The starting design was a 71-residue minibinder against a DapH/DapD/GlmU-related protein from Actinomycetes. All structures and effects on binding described here were computed, and none has been tested by experiment.

Target sequence: MRIEVDGRIGDDVLIANGVGIVGREDHDMAQVGISIRDSRWVGRFPDEMSHITVVGSDVWIGYAATVLSGVTIGDSSIIGAGAVVTRSIPSNSIAVGNPARVVGTRFDEVAFVEHWEALNSAGIVRMTA

Starting binder: QVPFKDLDRLPVLEIDGPFARVAEDSSGRKIIVYYLANFPSDEELERKMIELKRRYGRNSVEYFLRRSRPQ

Here is the predicted structure of the unmutated complex.
């Protein structure tokens, strides 16, 4: 995997091979008259340009998925193989495609509560709402 | 959850050269901070993550910073 962002990863996350968690705005694209190669770069302007990325607890990020900076992947969510996550994903969600879209939930409401009661008893903590 | 700006203020349990720091939050939860700029490759980062997660447990929280370690 490759991680190139300021970010946080919760408990018991599975990140498959080929996954990249990368900046979406590493260069300023709006500078009229300045080529992209010469544009402002997040490495020199981290306070203005770096976007915090959060991966919740109990998340599975499938093979070769891409996660862009500034999103939150909610607890217990599953990101399909090869997906490109451009917007935050709610907890307990299954998201697939490019751009990734939520196609369902991992657990129904009752099962999700029971699931987290068990994980909390094992010391695993919710990271997201 | 510890704000990114406060990571340097936590009590430190271990310093792993230029690569990582392990600290503890007010509840006793282990906080592992990786300094991405100092890793020579993705493979070295992955090895360090496996090592420190094994040592400090499944419920440790991992933070990733683009900057080098301060000091």
């Amino acid at each position: 995997m490759r991680i190139e962002v300021d970010g946080r990863i919760g408990d018991d996350v599975l990140i498959a091979n080929g996954v990249g968690i990368v900046g979406r705005e590493d260069h300023d694209m709006a500078q009229v008259g300045i080529s992209i190669r010469d544009s402002r770069w997040v490495g020199r302007f981290p306070d203005e340009m770096s976007h915090i990325t959060v991966v919740g607890s109990d998340v599975w990020i499938g093979y070769a998925a891409t996660v862009l900076s500034g999103v939150t992947i909610g607890d217990s969510s599953i990101i399909g193989a090869g997906a490109v996550v451009t917007r935050s994903i709610p907890s307990n969600s299954i998201a697939v495609g490019n751009p990734a879209r939520v196609v369902g939930t991992r657990f129904d409401e009752v099962a999700f509560v029971e699931h987290w009661e068990a994980l909390n008893s094992a010391g695993i903590v919710r990271m997201t709402a | 959850q510890v704000p990114f700006k406060d990571l340097d203020r936590l009590p430190v349990l271990e310093i792993d050269g230029p690569f990582a720091r392990v600290a503890e939050d007010s509840s006793g939860r282990k906080i592992i901070v990786y300094y991405l700029a100092n890793f020579p490759s993705d493979e070295e980062l992955e090895r360090k993550m496996i090592e420190l997660k094994r040592r400090y447990g499944r419920n440790s929280v991992e933070y990733f910073l683009r900057r080098s370690r301060p000091q």

The binder's fourth strand paired with a short target strand, with backbone hydrogen bonds from binder E62 to target I9 and from binder F64 to target G7. Its second helix lay against the target's N-terminal M1, R2 and I3. Binder arginines formed salt bridges with target D11, D12 and D26, and further contacts reached the target's C-terminal loop between G123 and M127.

Each design was made from the best one so far, called the reference, and compared with it. Mutations always refer to the binder.

## Design 1: L65->Y

Binder L65, in the fourth strand, only grazed target D6. Applied to the reference, L65->Y was predicted to disfavor binding and was dropped. The tyrosine made no more contact with D6, while binder V61 lost its packing against target R8. The larger ring may have disturbed how the strand sat.

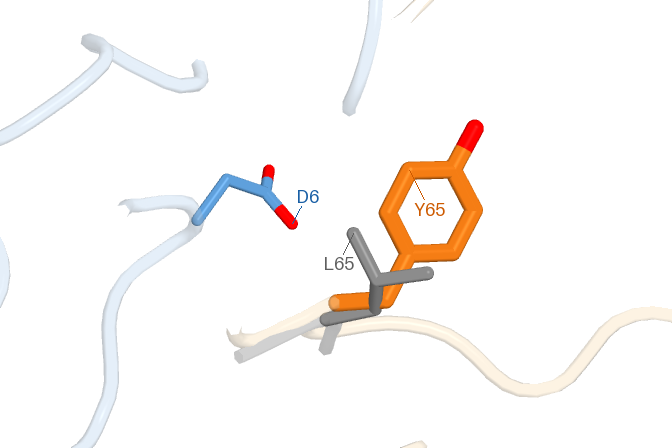
L65->Y beside target D6, with the old side chain in gray, the new one in orange and the target in blue. These views use one predicted model apiece and draw its polar contacts as dashes; only those that persist from model to model count as bonds in the text.

## Design 2: E62->R/R66->E

Binder E62 paired with target I9. R66, in the loop after that strand, lay along target E4, V5 and D6 and formed the salt bridge to D26. With both mutations in the sequence, predicted affinity was far lower, and neither was kept. The binder could not be placed reliably. A glutamate would plausibly be repelled by the acidic patch around position 66, but its effect was not separated from that of E62->R.

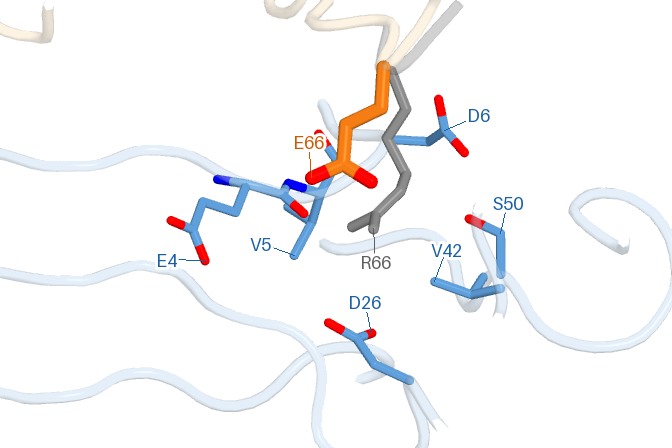
R66->E, overlaid on the earlier pose, near target E4, V5, D6 and D26.

## Design 3: Q1->E/L36->D

The binder's N-terminal Q1 hydrogen-bonded to target R8 and the backbone of M127, while its loop residue L36 rested on target I3 and E4. Carrying Q1->E/L36->D, the modeled complex appeared far less stable than the reference, which stayed. Binder E1 formed a salt bridge with target R8 but left M127, and binder D36 scarcely reached the target. Lost packing and a new negative charge near target E4 may both have contributed.

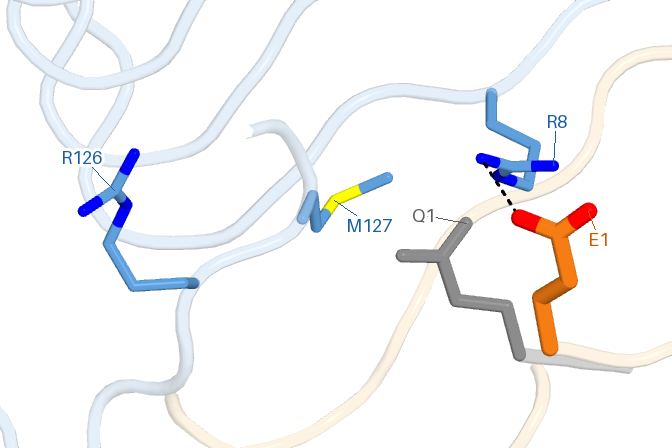
Q1->E with target R8, R126 and M127.

## Design 4: R29->E/E46->M

Binder R29, in the third strand, formed a salt bridge with target D11 and touched V125. Binder E46, in the second helix, packed against target M1 and hydrogen-bonded to its backbone. The computed effect on binding was strongly unfavorable, and the pair was discarded. Both polar interactions disappeared, although binder M46 still touched target M1. Either loss could have mattered, as could placing an acid near target D11.

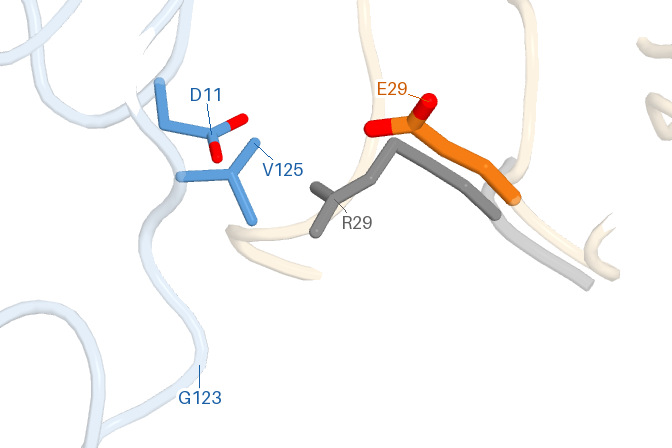
R29->E with target D11, G123 and V125.

## Design 5: E46->D

This mutation shortened binder E46, which lay against target M1, without changing its charge. Predicted affinity probably went down, so glutamate stayed. Aspartate kept the hydrogen bond to the M1 backbone but lost the packing, suggesting that the extra methylene was useful.

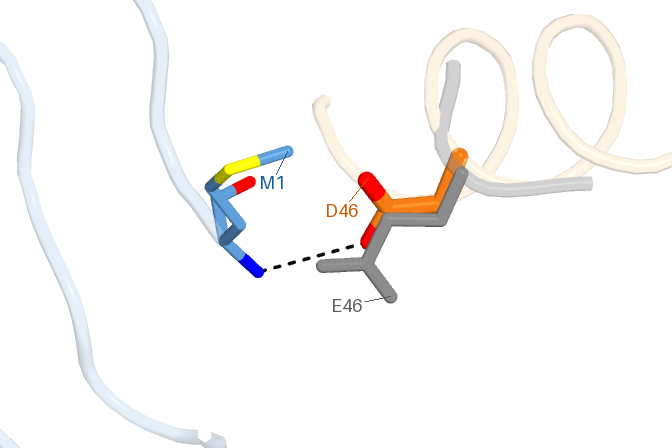
E46->D beside target M1.

## Design 6: R66->K

Binder R66, the partner of target D26, was exchanged for another positive residue. Applied to the reference, R66->K was expected to disfavor binding and was not kept. Lysine preserved the hydrogen bonds to target E4 and D6 and touched V42, but lost the D26 salt bridge and the packing against D6. Charge alone seemed insufficient without arginine's reach and broad guanidinium group.

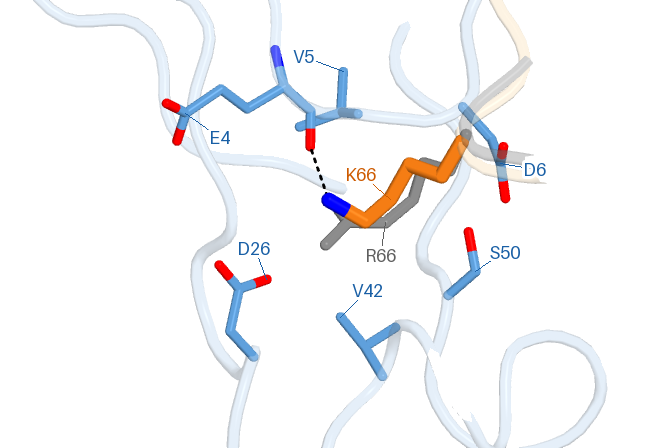
R66->K among target E4, V5, D6, D26 and V42.

## Design 7: R29->Y/D42->S

Both mutations replaced salt-bridging residues: binder R29 paired with target D11, and binder D42, in the second helix, with target R2. Once they were in the sequence, predicted affinity was higher, and this design became the reference.

Binder Y29 hydrogen-bonded to target D11 and packed against V125 and M127, while binder S42 made little contact. Target D11 also gained a salt bridge from binder K53 and a backbone hydrogen bond from binder N59. Tyrosine plausibly suited this partly polar, partly hydrophobic patch, though neither mutation was tried alone.

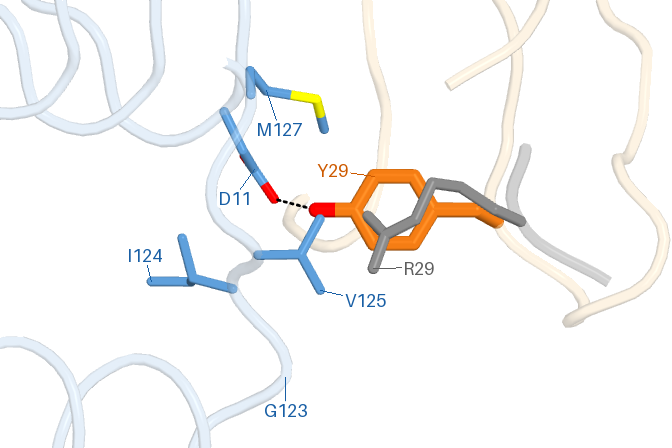
R29->Y with target D11, V125 and M127.

## Design 8: Y29->F/Y63->I

Binder Y29 spanned target D11, V125 and M127, and binder Y63, in the fourth strand, lay against target R8. With Y29->F/Y63->I, the modeled complex appeared much less stable, so both tyrosines stayed. The pose shifted, leaving binder F29 without a lasting contact and pairing binder I63 with target I9. The cause could have been the missing hydroxyl at 29, the missing ring at 63, or both.

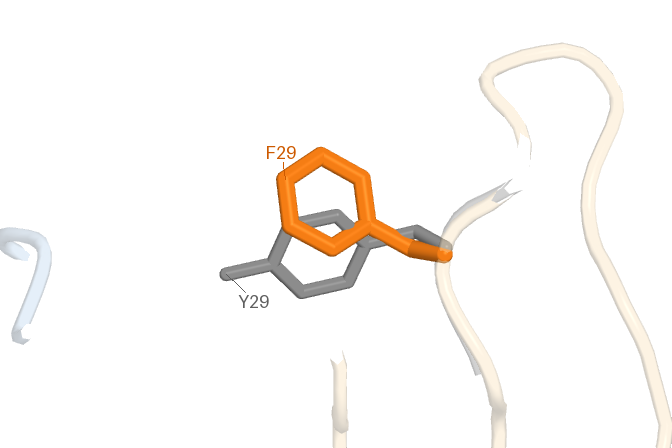
Y29->F, with the old binder overlaid on the new pose.

## Design 9: F4->L

In the reference, F4 of the binder's first helix packed against target G7, R8 and I52. The predicted effect of F4->L on binding was unfavorable, and it was dropped. Leucine touched target D6 and I52 but no longer G7 or R8. A flat ring probably covered the surface at the glycine better than a branched side chain did.

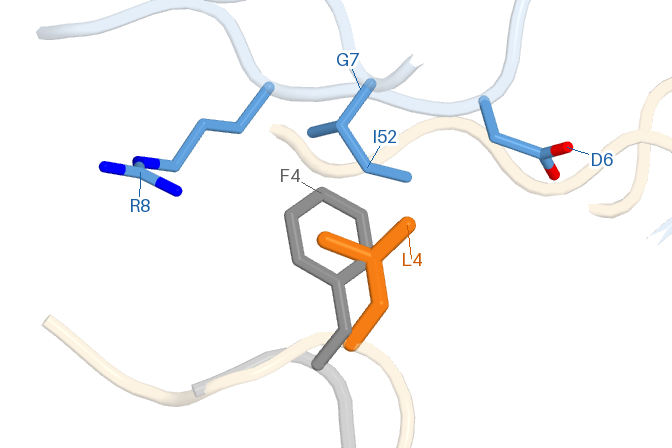
F4->L with target D6, G7, R8 and I52.

## Design 10: S60->T

Binder S60, in the fourth strand, only brushed target G10 and D11. Predicted affinity for the S60->T variant went up, making it the reference. Threonine's own contacts were just as faint and did not explain the gain. Binder Y29 added packing against target D11 and a hydrogen bond to the V125 backbone, while binder K53 lost its salt bridge. Beta-branched threonine may have steadied the strand.

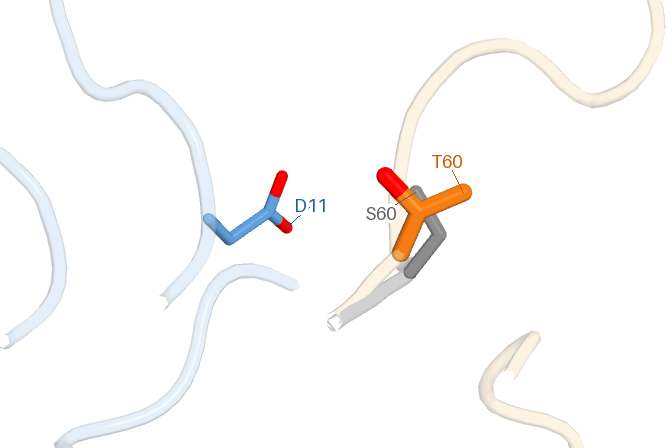
S60->T beside target D11.

## Design 11: T60->Y/R66->Y

Binder T60 hardly met the target, whereas R66 packed against target V5, D6 and V42 and paired with D26. Applied to the reference, T60->Y/R66->Y was predicted to disfavor binding strongly and was discarded. Binder Y60 packed against target D11, which lost its contacts with binder Y29. Binder Y66 lay on target E4 and V5 with no salt bridge. Crowding at D11 and the lost charge were both plausible causes.

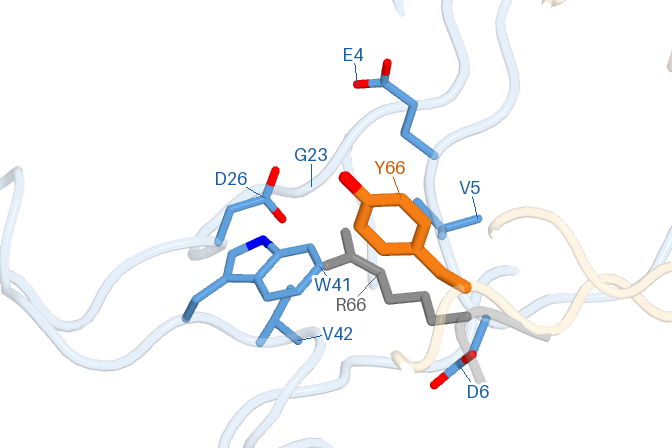
R66->Y among target E4, V5, D6, D26 and V42.

## Design 12: N59->R

Binder N59, in the loop before the fourth strand, hydrogen-bonded through its backbone to target D11 and also bonded to the backbone of target G123. Once N59->R was in the sequence, computed affinity was higher, and the mutation was carried forward. Arginine kept these bonds and added packing against G123. Binder T60 gained a backbone hydrogen bond to target D11, and binder S42 settled against target R2. The longer side chain may have seated the loop more snugly.

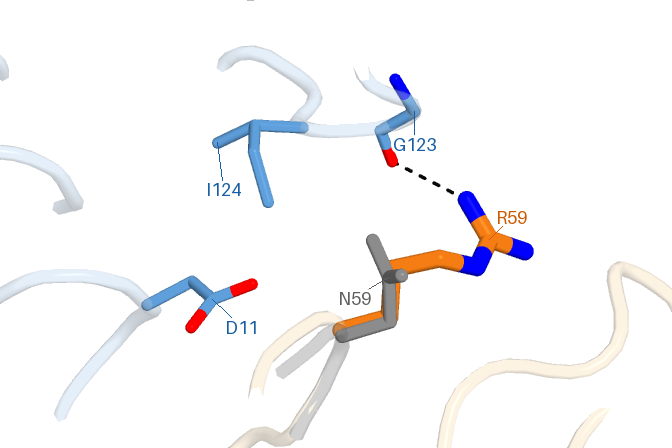
N59->R with target D11, G123 and I124.

## Design 13: F4->Y

This mutation added a hydroxyl to binder F4, which now rested on target G7 and I52. Carrying F4->Y, the modeled complex appeared less stable than the reference, so phenylalanine stayed. Tyrosine hydrogen-bonded to the target G7 backbone and touched R8, but binder V61 lost target R8 and binder Y29 lost target M127. The new bond apparently did not repay the disturbed packing nearby.

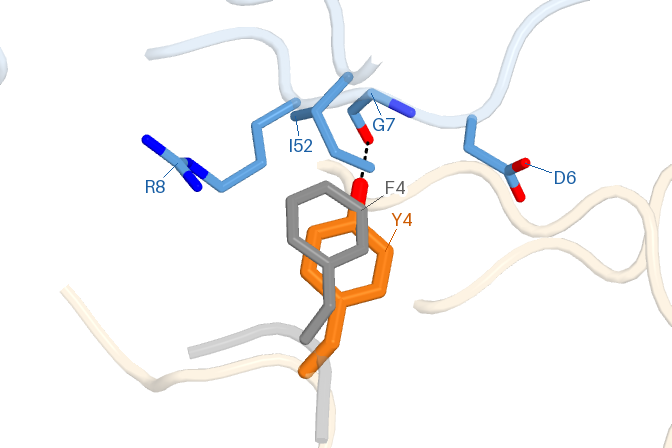
F4->Y with target D6, G7, R8 and I52.

## Design 14: F64->E

Binder F64 packed against target I3 and I9 while its backbone paired with G7. The computed effect of F64->E on binding was strongly unfavorable, and it was not kept. No dependable bound arrangement emerged. Most likely, a charged group between the isoleucines removed the hydrophobic support for the strand pairing.

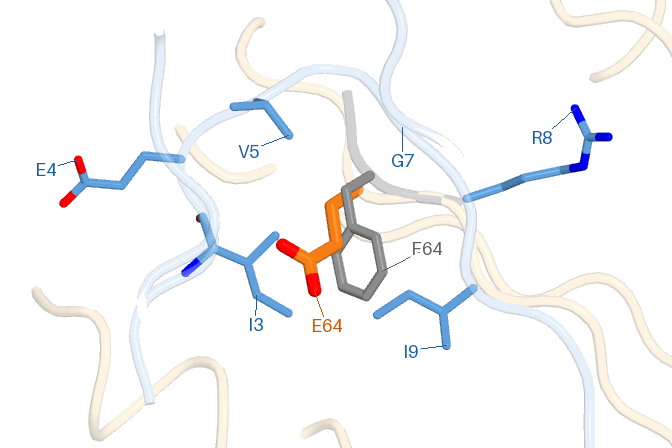
F64->E, overlaid on the earlier pose, near target I3, V5, G7 and I9.

## Design 15: R59->Y/L65->G

Binder R59 engaged target D11 and G123, while binder L65 only skimmed target D6. Predicted affinity for this variant fell sharply, leaving the reference unchanged. The binder's position was too uncertain to assign contacts. Glycine may have loosened the pairing strand, or tyrosine may have fitted the loop poorly.

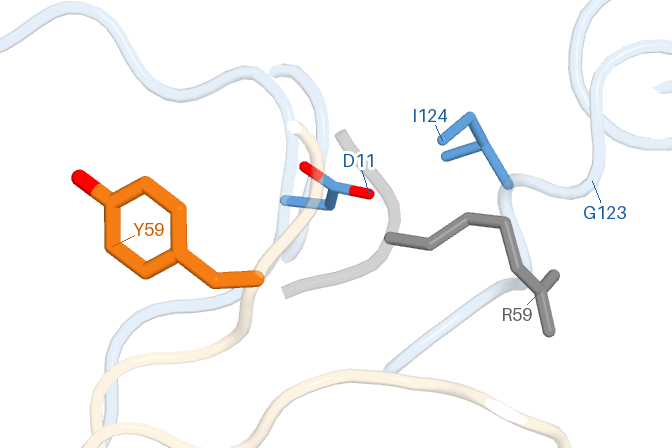
R59->Y, overlaid on the earlier pose, near target D11, G123 and I124.

## Design 16: F4->V/T60->N

Binder F4 covered target G7 and I52, and the backbone of binder T60 bonded to target D11. Applied to the reference, F4->V/T60->N was predicted to weaken binding greatly and was dropped. The binder took a different pose, in which V4 still touched target G7 and I52 but N60 had no persistent contact. A smaller side chain at 4 and a poorer strand former at 60 could each have contributed.

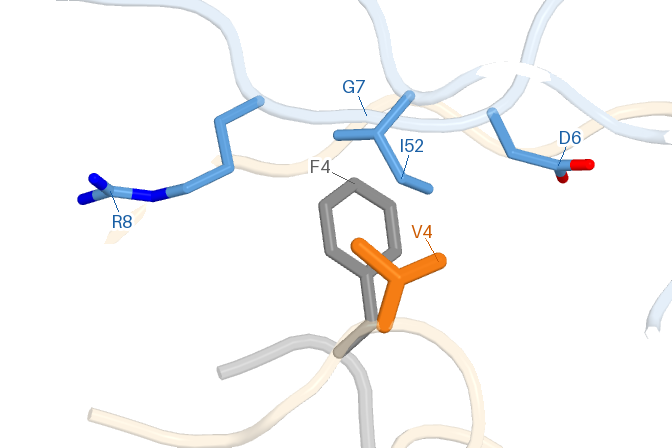
F4->V with target D6, G7, R8 and I52.

## The resulting binder

Design 12 was the best overall. It carried R29->Y/D42->S/N59->R/S60->T and had a confidently modeled interface, with far better predicted binding than the start.

Final binder: QVPFKDLDRLPVLEIDGPFARVAEDSSGYKIIVYYLANFPSSEELERKMIELKRRYGRRTVEYFLRRSRPQ

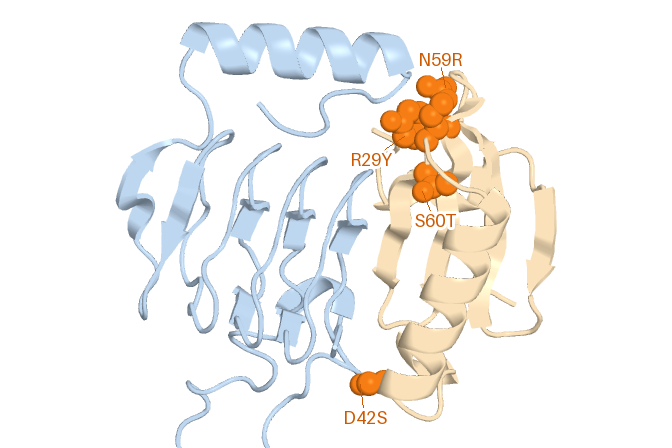
The whole final complex, with the target in pale blue, the binder in pale orange and the mutated side chains as orange spheres.

## What the target wanted

The predictions favored a binder strand paired with target G7 to I9, with hydrophobic binder F64 against target I3 and I9, and binder V61 and Y63 against target R8. Around that core, they preferred arginine at binder position 66 to reach target D26, phenylalanine at 4 over target G7 and I52, arginine at 59 against target G123, and threonine at 60. Tyrosine at 29 appeared suited to target D11, V125 and M127, although it was only changed alongside other residues. Glutamate was probably better than aspartate at 46, beside target M1.

The predictions argued against an acid at binder position 64, lysine at 66, leucine or tyrosine at 4, and tyrosine at 65. Paired mutations also cast doubt on acids near the target's acidic residues and on poor strand formers in the fourth strand. An added hydrogen bond or salt bridge was not enough in designs that gave up packing against target M127.